# A nanobody against the helical face of a DUF2249 protein

A protein surface that mixes oily and charged side chains poses two chemical problems at once. A binder has to cover the nonpolar groups closely enough to exclude water, and it has to offer partners to the polar groups that lose water along the way. The target here, a DUF2249 domain-containing protein from Betaproteobacteria, presents such a surface, with leucine and valine lying among glutamines and glutamates.

Target sequence: MTGAGAPGARTWNADDGLHVDVRGLQAPQPLVLILQMVHEVGPHGVLIVHHDRDPLLLYPELVQIGWWAERIPGEPGEVRLRLAAAP

Starting nanobody: QVQLVESGGGLVQAGGTLKLSCAASGSVSSIFEMAWYRQAPGKQRELVASIFSNGVIYYADSVKGRFTISKDNAENTLYLRMNSLKPEDTAVYYCKALSFEGGDDYAYWGQGTQVTVSS

Folding the sequences together gives this model.
Amino acid sequence: MTGAGAPGARTWNADDGLHVDVRGLQAPQPLVLILQMVHEVGPHGVLIVHHDRDPLLLYPELVQIGWWAERIPGEPGEVRLRLAAAP
Amino acid sequence: QVQLVESGGGLVQAGGTLKLSCAASGSVSSIFEMAWYRQAPGKQRELVASIFSNGVIYYADSVKGRFTISKDNAENTLYLRMNSLKPEDTAVYYCKALSFEGGDDYAYWGQGTQVTVSS
């Protein structure tokens, strides 16, 4: 099985933004991946994060780069966040 | 716990070069990202460049092509080589590290080093 990578975040585009599912990943991988994707999508992008816990350090890190996170409705047991550049 | 100490700042003429260093000590194996930020007088602090432990690098558009971030993992020292410096690069430059310790993520900051670019 040489064509499959290691387990990692699943991503997809939807009408409300670029989605990333970091549930089941061990720390610090969720934070690493989220921050990398924030840098990649740029100041006009929207990132929808699917997390299995409240990522407390993420919030001040987003503020440091001029971004915000908003908790939005998700599945049971999910912390779902909408990330975008602060106005 | 991580301690960060910056050095290498100073006064340089426009077009010049500087190399900043940030020595990390303490729980350095727990660091998963290091970054340089800068704050000019009257401006908000901004990300300049970052490097993740897996080798992924990001640069702010304002410095891309002029600045190079690198890390010596044996010495746990982060570098920022700044070429083609402009007066707009004048700022206090801060080293920052993110680490995962004891089940939680932490952020650490250095005290900053002044870079002044004269025209």
């Amino acid at each position: 099985m040489t064509g499959a990578g290691a387990p990692g975040a699943r991503t997809w585009n939807a009408d409300d933004g670029l989605h990333v599912d970091v549930r089941g990943l061990q720390a610090p991988q969720p934070l690493v991946l989220i921050l990398q994707m924030v840098h990649e999508v740029g100041p006009h992008g929207v990132l929808i994060v699917h997390h299995d816990r409240d990522p407390l350090l993420l919030y001040p890190e987003l503020v440091q780069i001029g971004w915000w996170a908003e908790r939005i409705p998700g599945e049971p047991g999910e912390v779902r966040l909408r990330l975008a550049a602060a106005p | 716990q991580v301690q960060l100490v910056e050095s290498g700042g100073g006064l340089v003429q426009a077009g010049g070069t500087l190399k900043l260093s940030c020595a990390a000590s303490g729980s350095v194996s727990s660091i998963f990202e290091m970054a340089w930020y800068r704050q000019a007088p009257g401006k908000q602090r901004e990300l300049v460049a970052s490097i993740f432990s897996n080798g992924v690098i990001y640069y702010a558009d304002s410095v891309k092509g002029r600045f190079t971030i690198s890390k010596d993992n044996a010495e746990n020292t982060l570098y920022l080589r700044m070429n083609s410096l402009k007066p707009e690069d004048t700022a206090v430059y801060y080293c920052k590290a993110l680490s995962f310790e004891g089940g939680d993520d932490y952020a650490y900051w250095g005290q900053g080093t002044q870079v002044t670019v004269s025209s």

Every structure and every verdict on binding below comes from computation, not from experiment. Residues are numbered sequentially along each chain, without an antibody numbering scheme.

In the starting complex, F32 of the nanobody's CDR1 loop rests on target P28, L31 and V32. In CDR2, F52 covers target V32, L35 and Q36, while V56 and Y58 meet target Q36 and H39, respectively. CDR3 reaches from the target's loop residues A27 and P28 to its helical L57 and E61. The framework also takes part: Y37, R45 and W109 contact target Q64, and L47 lies against target I65.

Each variant is built on, and compared with, the best design so far, called the baseline. Mutated positions always belong to the nanobody.

## CDR3 and the surface around target L57

Variant 1 changes Y to F at position 106 and is computed to be about neutral. This CDR3 residue only grazes target L57 with either ring, which suggests that the tyrosine hydroxyl contributes little. The starting design remains the baseline.

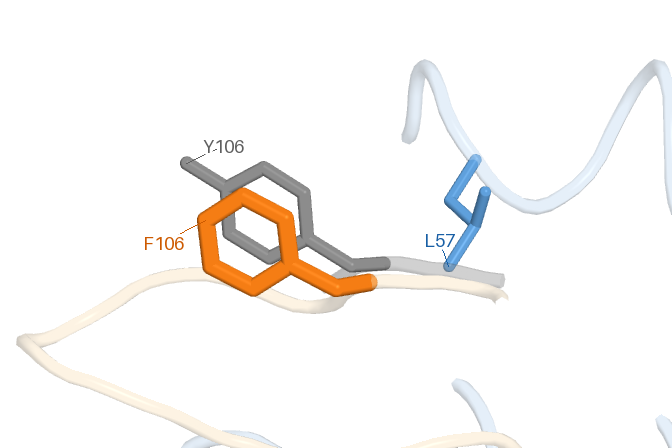
Y to F at position 106 beside target L57, with the old side chain gray, the new one orange and target residues blue, as in all the close-ups. Dashes in these pictures mark polar contacts in a single prediction; the text counts only contacts that most of the models share.

Variant 2 combines L to K at position 98 with Y to W at position 106, and is expected to hurt greatly. In the baseline, binder L98 lies against target E61. A lysine might seem a natural partner for that glutamate, but the variant has no reliable modelled pose. Binder K96 already pairs with target E61, so a second positive charge may be redundant, or the bulkier tryptophan may be at fault.

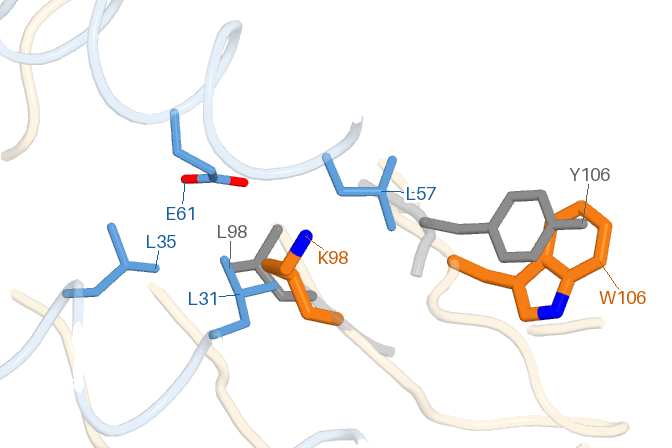
L to K at position 98 and Y to W at position 106, with target L31, L35, L57 and E61.

In variant 3, N to H at position 54 and D to N at position 105 are together computed to be strongly unfavorable. Beforehand, N54 in CDR2 just brushes target Q36, and D105 in CDR3 sits against target L31 and L57. Afterward, the placement is uncertain. Asparagine keeps the shape of aspartate without its charge, so charge may matter at 105, although the histidine could also be responsible.

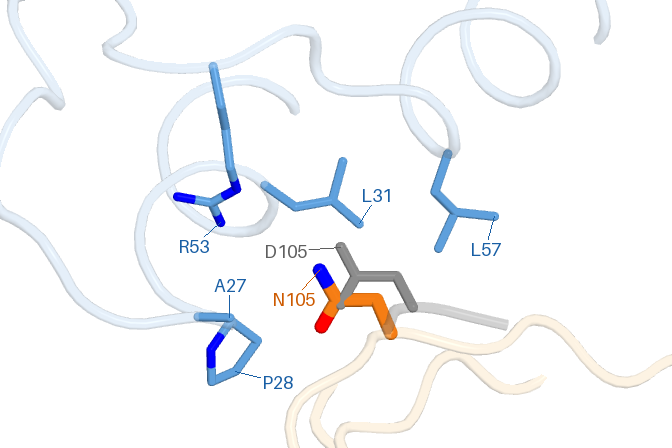
D to N at position 105, with target A27, P28, L31, R53 and L57.

## The CDR2 and CDR3 contacts, from target P28 to E61

Variant 4, with Y to S at position 58 and F to W at position 100, is expected to hurt badly. The original rings lie on target H39 and on target A27 and P28, respectively. Serine removes most of one contact surface while tryptophan enlarges the other. No dependable pose emerges to show which matters more.

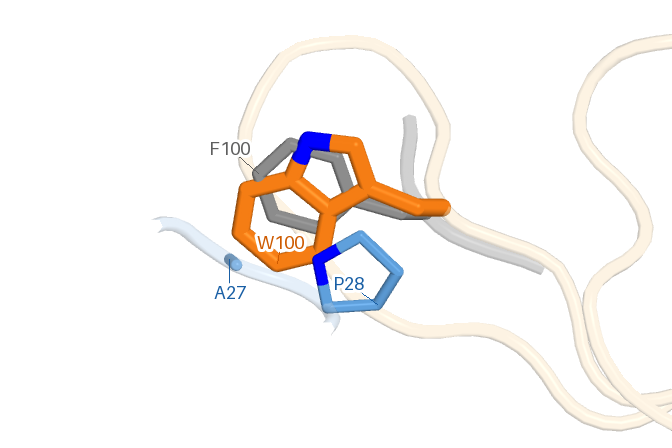
F to W at position 100, beside target A27 and P28.

Changing F to Y at position 52 and F to V at position 100 gives variant 5, which is computed to be highly unfavorable. Tyrosine brings a hydroxyl to the largely nonpolar contact with target V32, L35 and Q36, and valine has less reach toward target A27 and P28. Either could explain why the complex is no longer modelled with confidence.

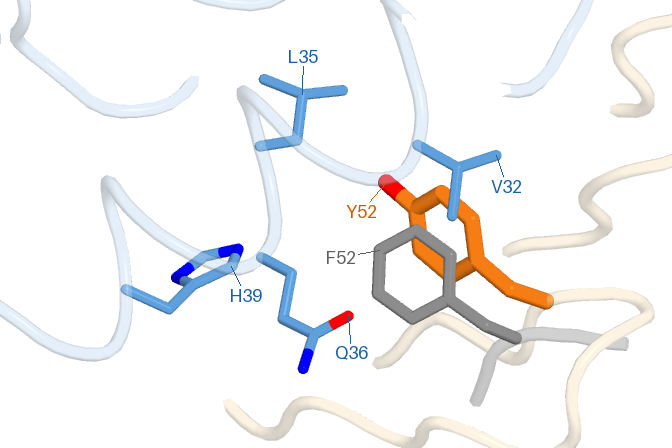
F to Y at position 52, with target V32, L35, Q36 and H39.

Variant 6 pairs V to Q at position 56 with K to L at position 96, and the pair is expected to hurt severely. Binder V56 had rested on target Q36, and binder K96 had formed a salt bridge with target E61. The new contacts are uncertain, but leucine cannot balance a carboxylate. Loss of that pairing is a plausible cause, though it is not tested alone.

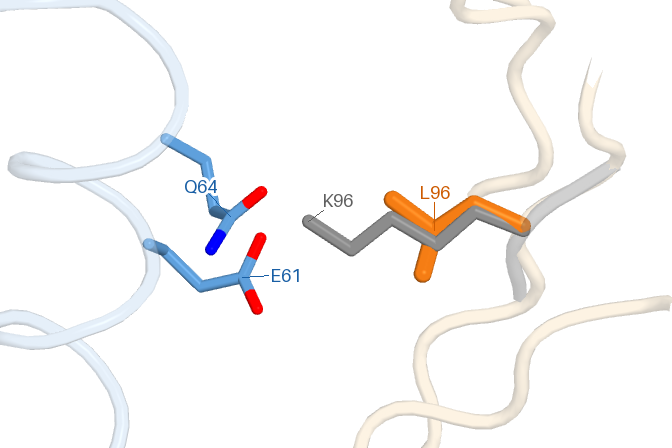
K to L at position 96, laid onto the baseline's pose, with target E61 and Q64.

A single mutation, F to D at position 52, makes variant 7, and it is computed to be strongly unfavorable. A broad ring over target V32 and L35 gives way to a small charged group, and no convincing pose remains. The likely cost is twofold: hydrophobic contact is lost, and a carboxylate would have to shed water against side chains that cannot hydrogen-bond to it.

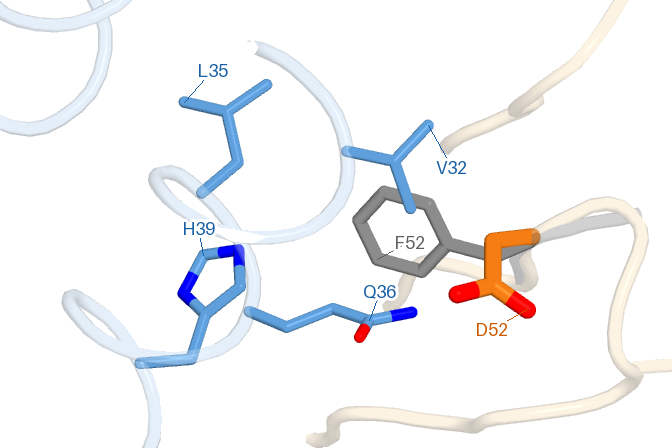
F to D at position 52, laid onto the baseline's pose, with target V32, L35, Q36 and H39.

Variant 8 changes F to L at position 52 and F to M at position 100, and is expected to hurt greatly. Both replacements are hydrophobic, yet the nanobody finds no well-defined placement. Oiliness alone appears insufficient, and at least one of the two target patches, around V32 or around P28, may need the flat face of a ring.

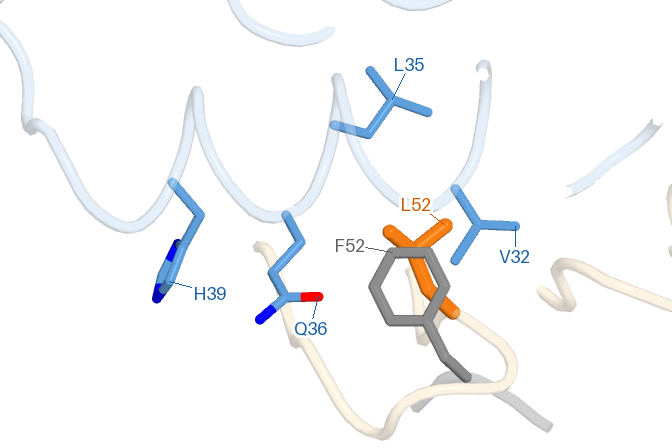
F to L at position 52, with target V32, L35, Q36 and H39.

With N to Q at position 54 and D to R at position 105, variant 9 is computed to be very unfavorable. Glutamine lengthens a side chain that scarcely reaches target Q36. Arginine puts a long cation where a short anion had fitted against target L31 and L57, with target R53 nearby. Crowding or repulsion is possible, but the pose is too uncertain to tell.

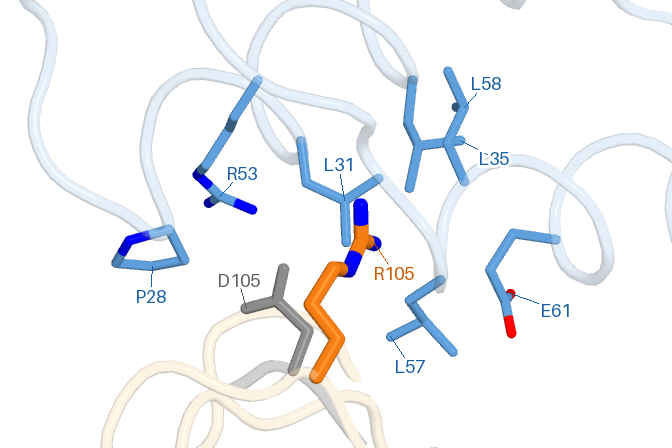
D to R at position 105, laid onto the baseline's pose, with target residues including L31, R53, L57 and E61.

Variant 10 changes N to D at position 54 and F to H at position 100, and is expected to help. Binder D54 now forms a hydrogen bond with target Q36, whose amide is a suitable donor for a carboxylate. Binder H100 keeps a flat ring against target A27 and P28. The new bond is an appealing explanation, but the two effects cannot be separated. Both mutations enter the baseline.

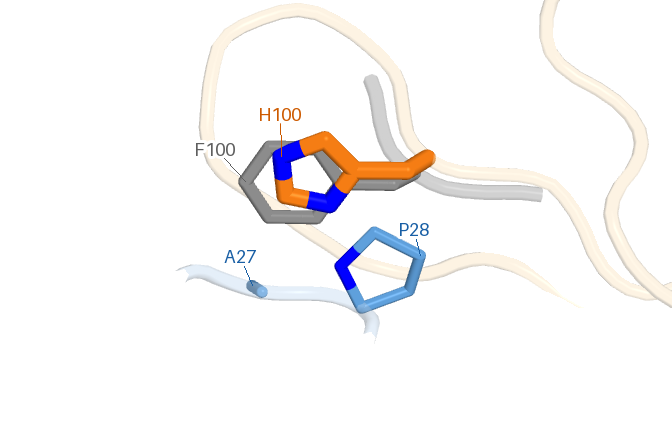
F to H at position 100, beside target A27 and P28.

## CDR1 and CDR2 along the target helix from L31 to H39

Variant 11 carries E to D at position 33 and D to K at position 105, a combination computed to be strongly unfavorable. Binder E33 in CDR1 has only marginal contact with target L35, whereas binder D105 lies against target L31 and L57. The variant cannot be placed reliably. Suspicion falls on position 105, since asparagine and arginine there also accompany large losses, though always with a second mutation.

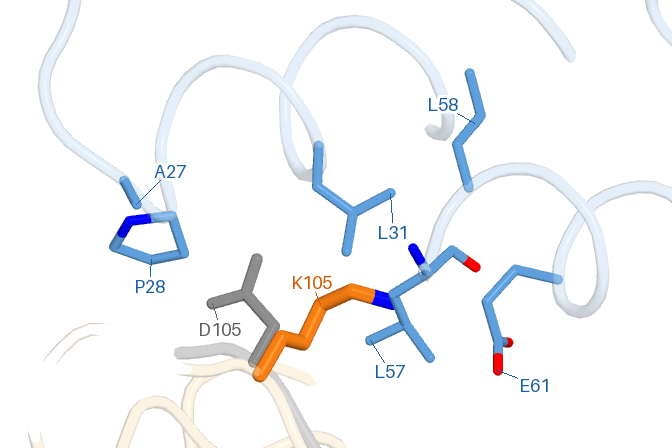
D to K at position 105, laid onto the baseline's pose, with target residues including L31, L57 and E61.

On its own, F to L at position 32 in variant 12 is expected to hurt severely. The phenylalanine spans target P28, L31 and V32, where loop meets helix, and with leucine the pose becomes doubtful. Because both side chains are nonpolar, the size and shape of the ring probably make the difference.

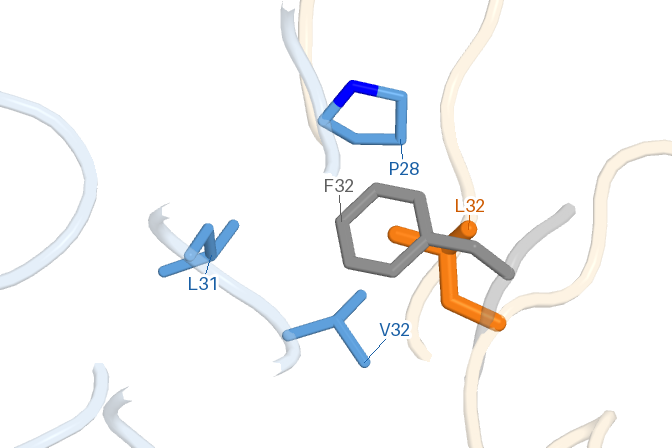
F to L at position 32, with target P28, L31 and V32.

Variant 13 joins Y to N at position 58 with L to D at position 98 and is computed to be highly unfavorable. The first mutation removes the ring that lies on target H39, and the second places an acid where leucine had touched target E61. Lost packing and charge repulsion are both reasonable inferences, with no trustworthy pose to decide between them.

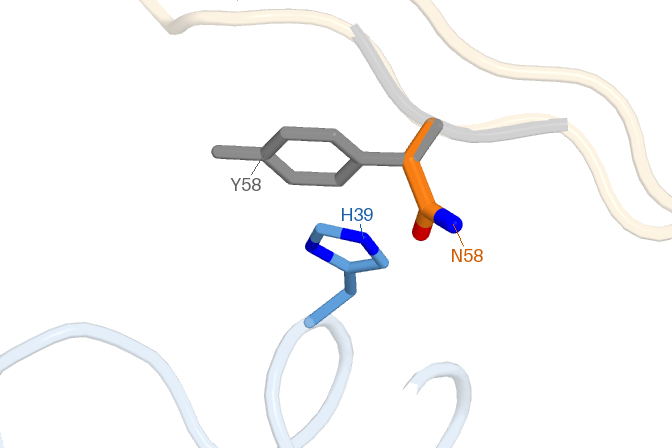
Y to N at position 58, laid onto the baseline's pose, with target H39.

Variant 14, D to I at position 54, is expected to hurt badly. The isoleucine side chain cannot keep the hydrogen bond to target Q36, and the modelled complex loses definition. The starting asparagine supports a pose without that bond, so a branched, nonpolar group probably carries an additional cost at this polar spot.

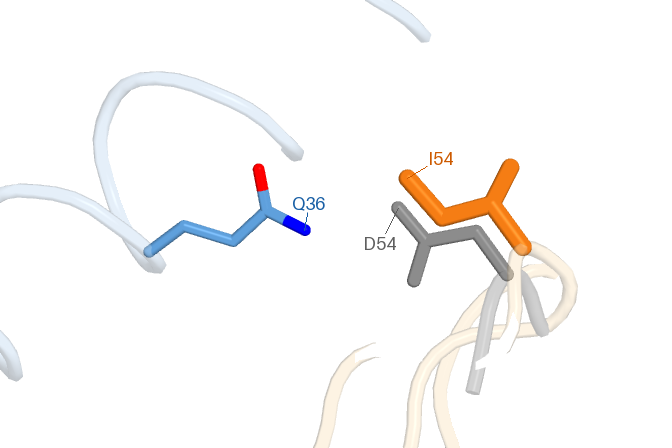
D to I at position 54, beside target Q36.

## The CDR3 and CDR2 flanks of the interface

In variant 15, G to S at position 102 and Y to M at position 106 are computed to be favorable. Position 102 has no stable contact with the target before or after, and methionine at 106 skims target L57 as lightly as tyrosine does. The contacts do not explain the gain. Both mutations are carried into the baseline.

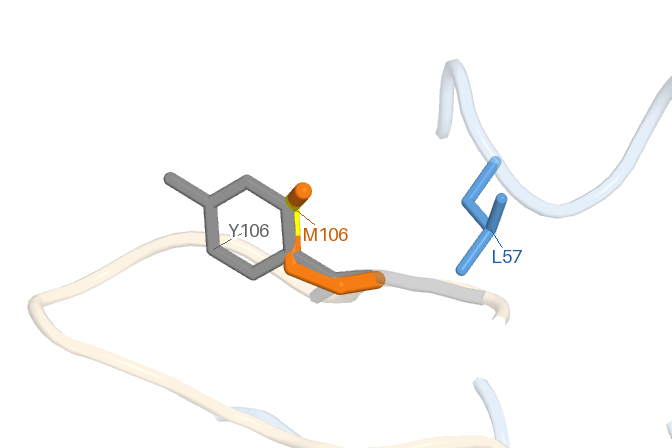
Y to M at position 106, beside target L57.

Variant 16 changes F to L at position 52 and D to P at position 105, and is expected to hurt greatly. Leucine offers less surface to target V32, L35 and Q36. Proline removes the charge next to target L31 and L57 and also constrains the CDR3 backbone. Either could account for the lack of a credible pose.

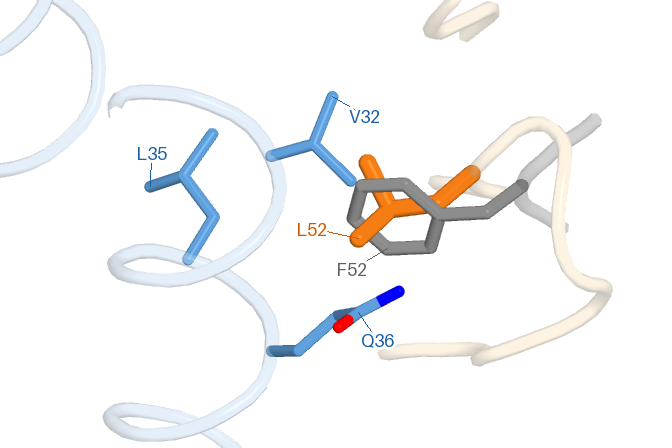
F to L at position 52, with target V32, L35 and Q36.

The mutation of V to K at position 56, variant 17, is computed to be favorable. In the current baseline, the valine only lightly touches target Q36. Lysine is long enough to form a salt bridge with target E40, while binder Y58 loses a hydrogen bond to the backbone of target Q36. The charge pair appears to outweigh that loss, and K56 joins the baseline.

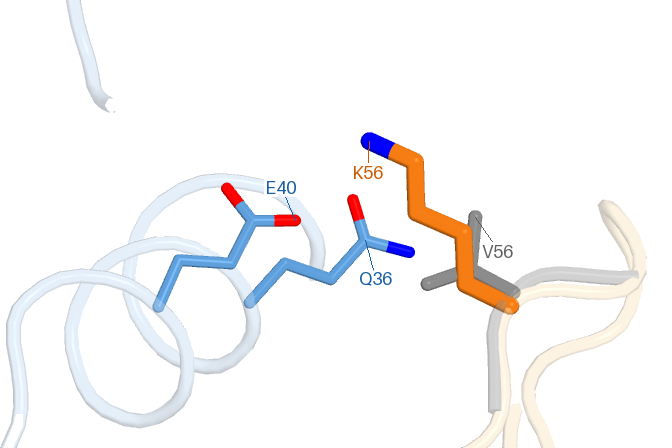
V to K at position 56, with target Q36 and E40.

Variant 18 combines K to V at position 56 with H to Y at position 100, and is expected to hurt severely. Here the pose survives. Valine rests on target Q36, giving up the salt bridge to target E40, and tyrosine still meets target A27 and P28. Undoing the lysine presumably explains part of the loss. Its size suggests that tyrosine adds a cost, although the contacts do not show why. Neither mutation is kept.

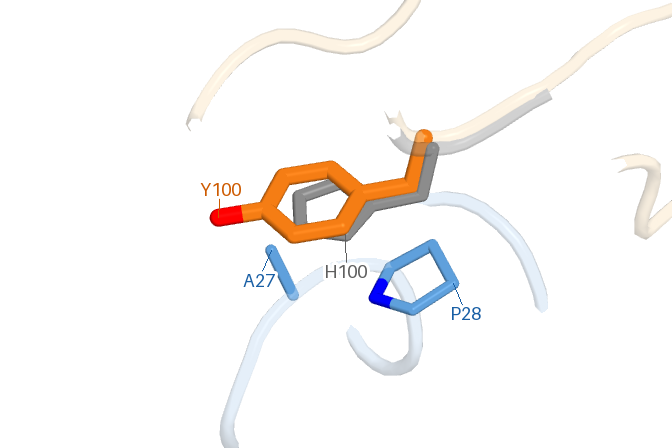
H to Y at position 100, beside target A27 and P28.

## The whole interface

The best design is variant 17, which is computed to be far more favorable than the start and has a confidently modelled interface. Its new residues are D54, K56, H100, S102 and M106.

Final nanobody: QVQLVESGGGLVQAGGTLKLSCAASGSVSSIFEMAWYRQAPGKQRELVASIFSDGKIYYADSVKGRFTISKDNAENTLYLRMNSLKPEDTAVYYCKALSHESGDDMAYWGQGTQVTVSS

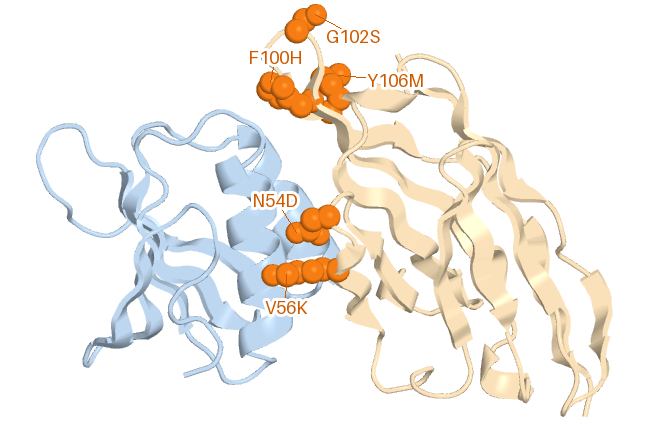
The final complex, with the target pale blue, the binder pale orange and the side chains that differ from the start shown as orange spheres.

The predictions favor a binder with an aromatic center and matched polar groups around it. Phenylalanines at binder positions 32 and 52 cover the target's nonpolar strip of P28, L31, V32 and L35. Beside them, binder D54 hydrogen-bonds to target Q36, and lysines at 56 and 96 pair with target E40 and E61, respectively. Binder Y58 lies across target Q36, H39 and E40, and hydrogen-bonds to that glutamate. In the framework, Y37, L47 and W109 cover target Q64 and I65, though no variant tests them.

In CDR3, the favored design has leucine at 98 against target E61, a compact ring at 100 against target A27 and P28, and aspartate at 105 against target L31 and L57. These preferences, like those at 58 and 96, are tentative because they rest on paired mutations. The clearest things to avoid, according to the predictions, come from single mutations: shrinking the ring at 32 to leucine, putting an acid on the nonpolar patch at 52, and replacing the polar group at 54 with a branched hydrocarbon.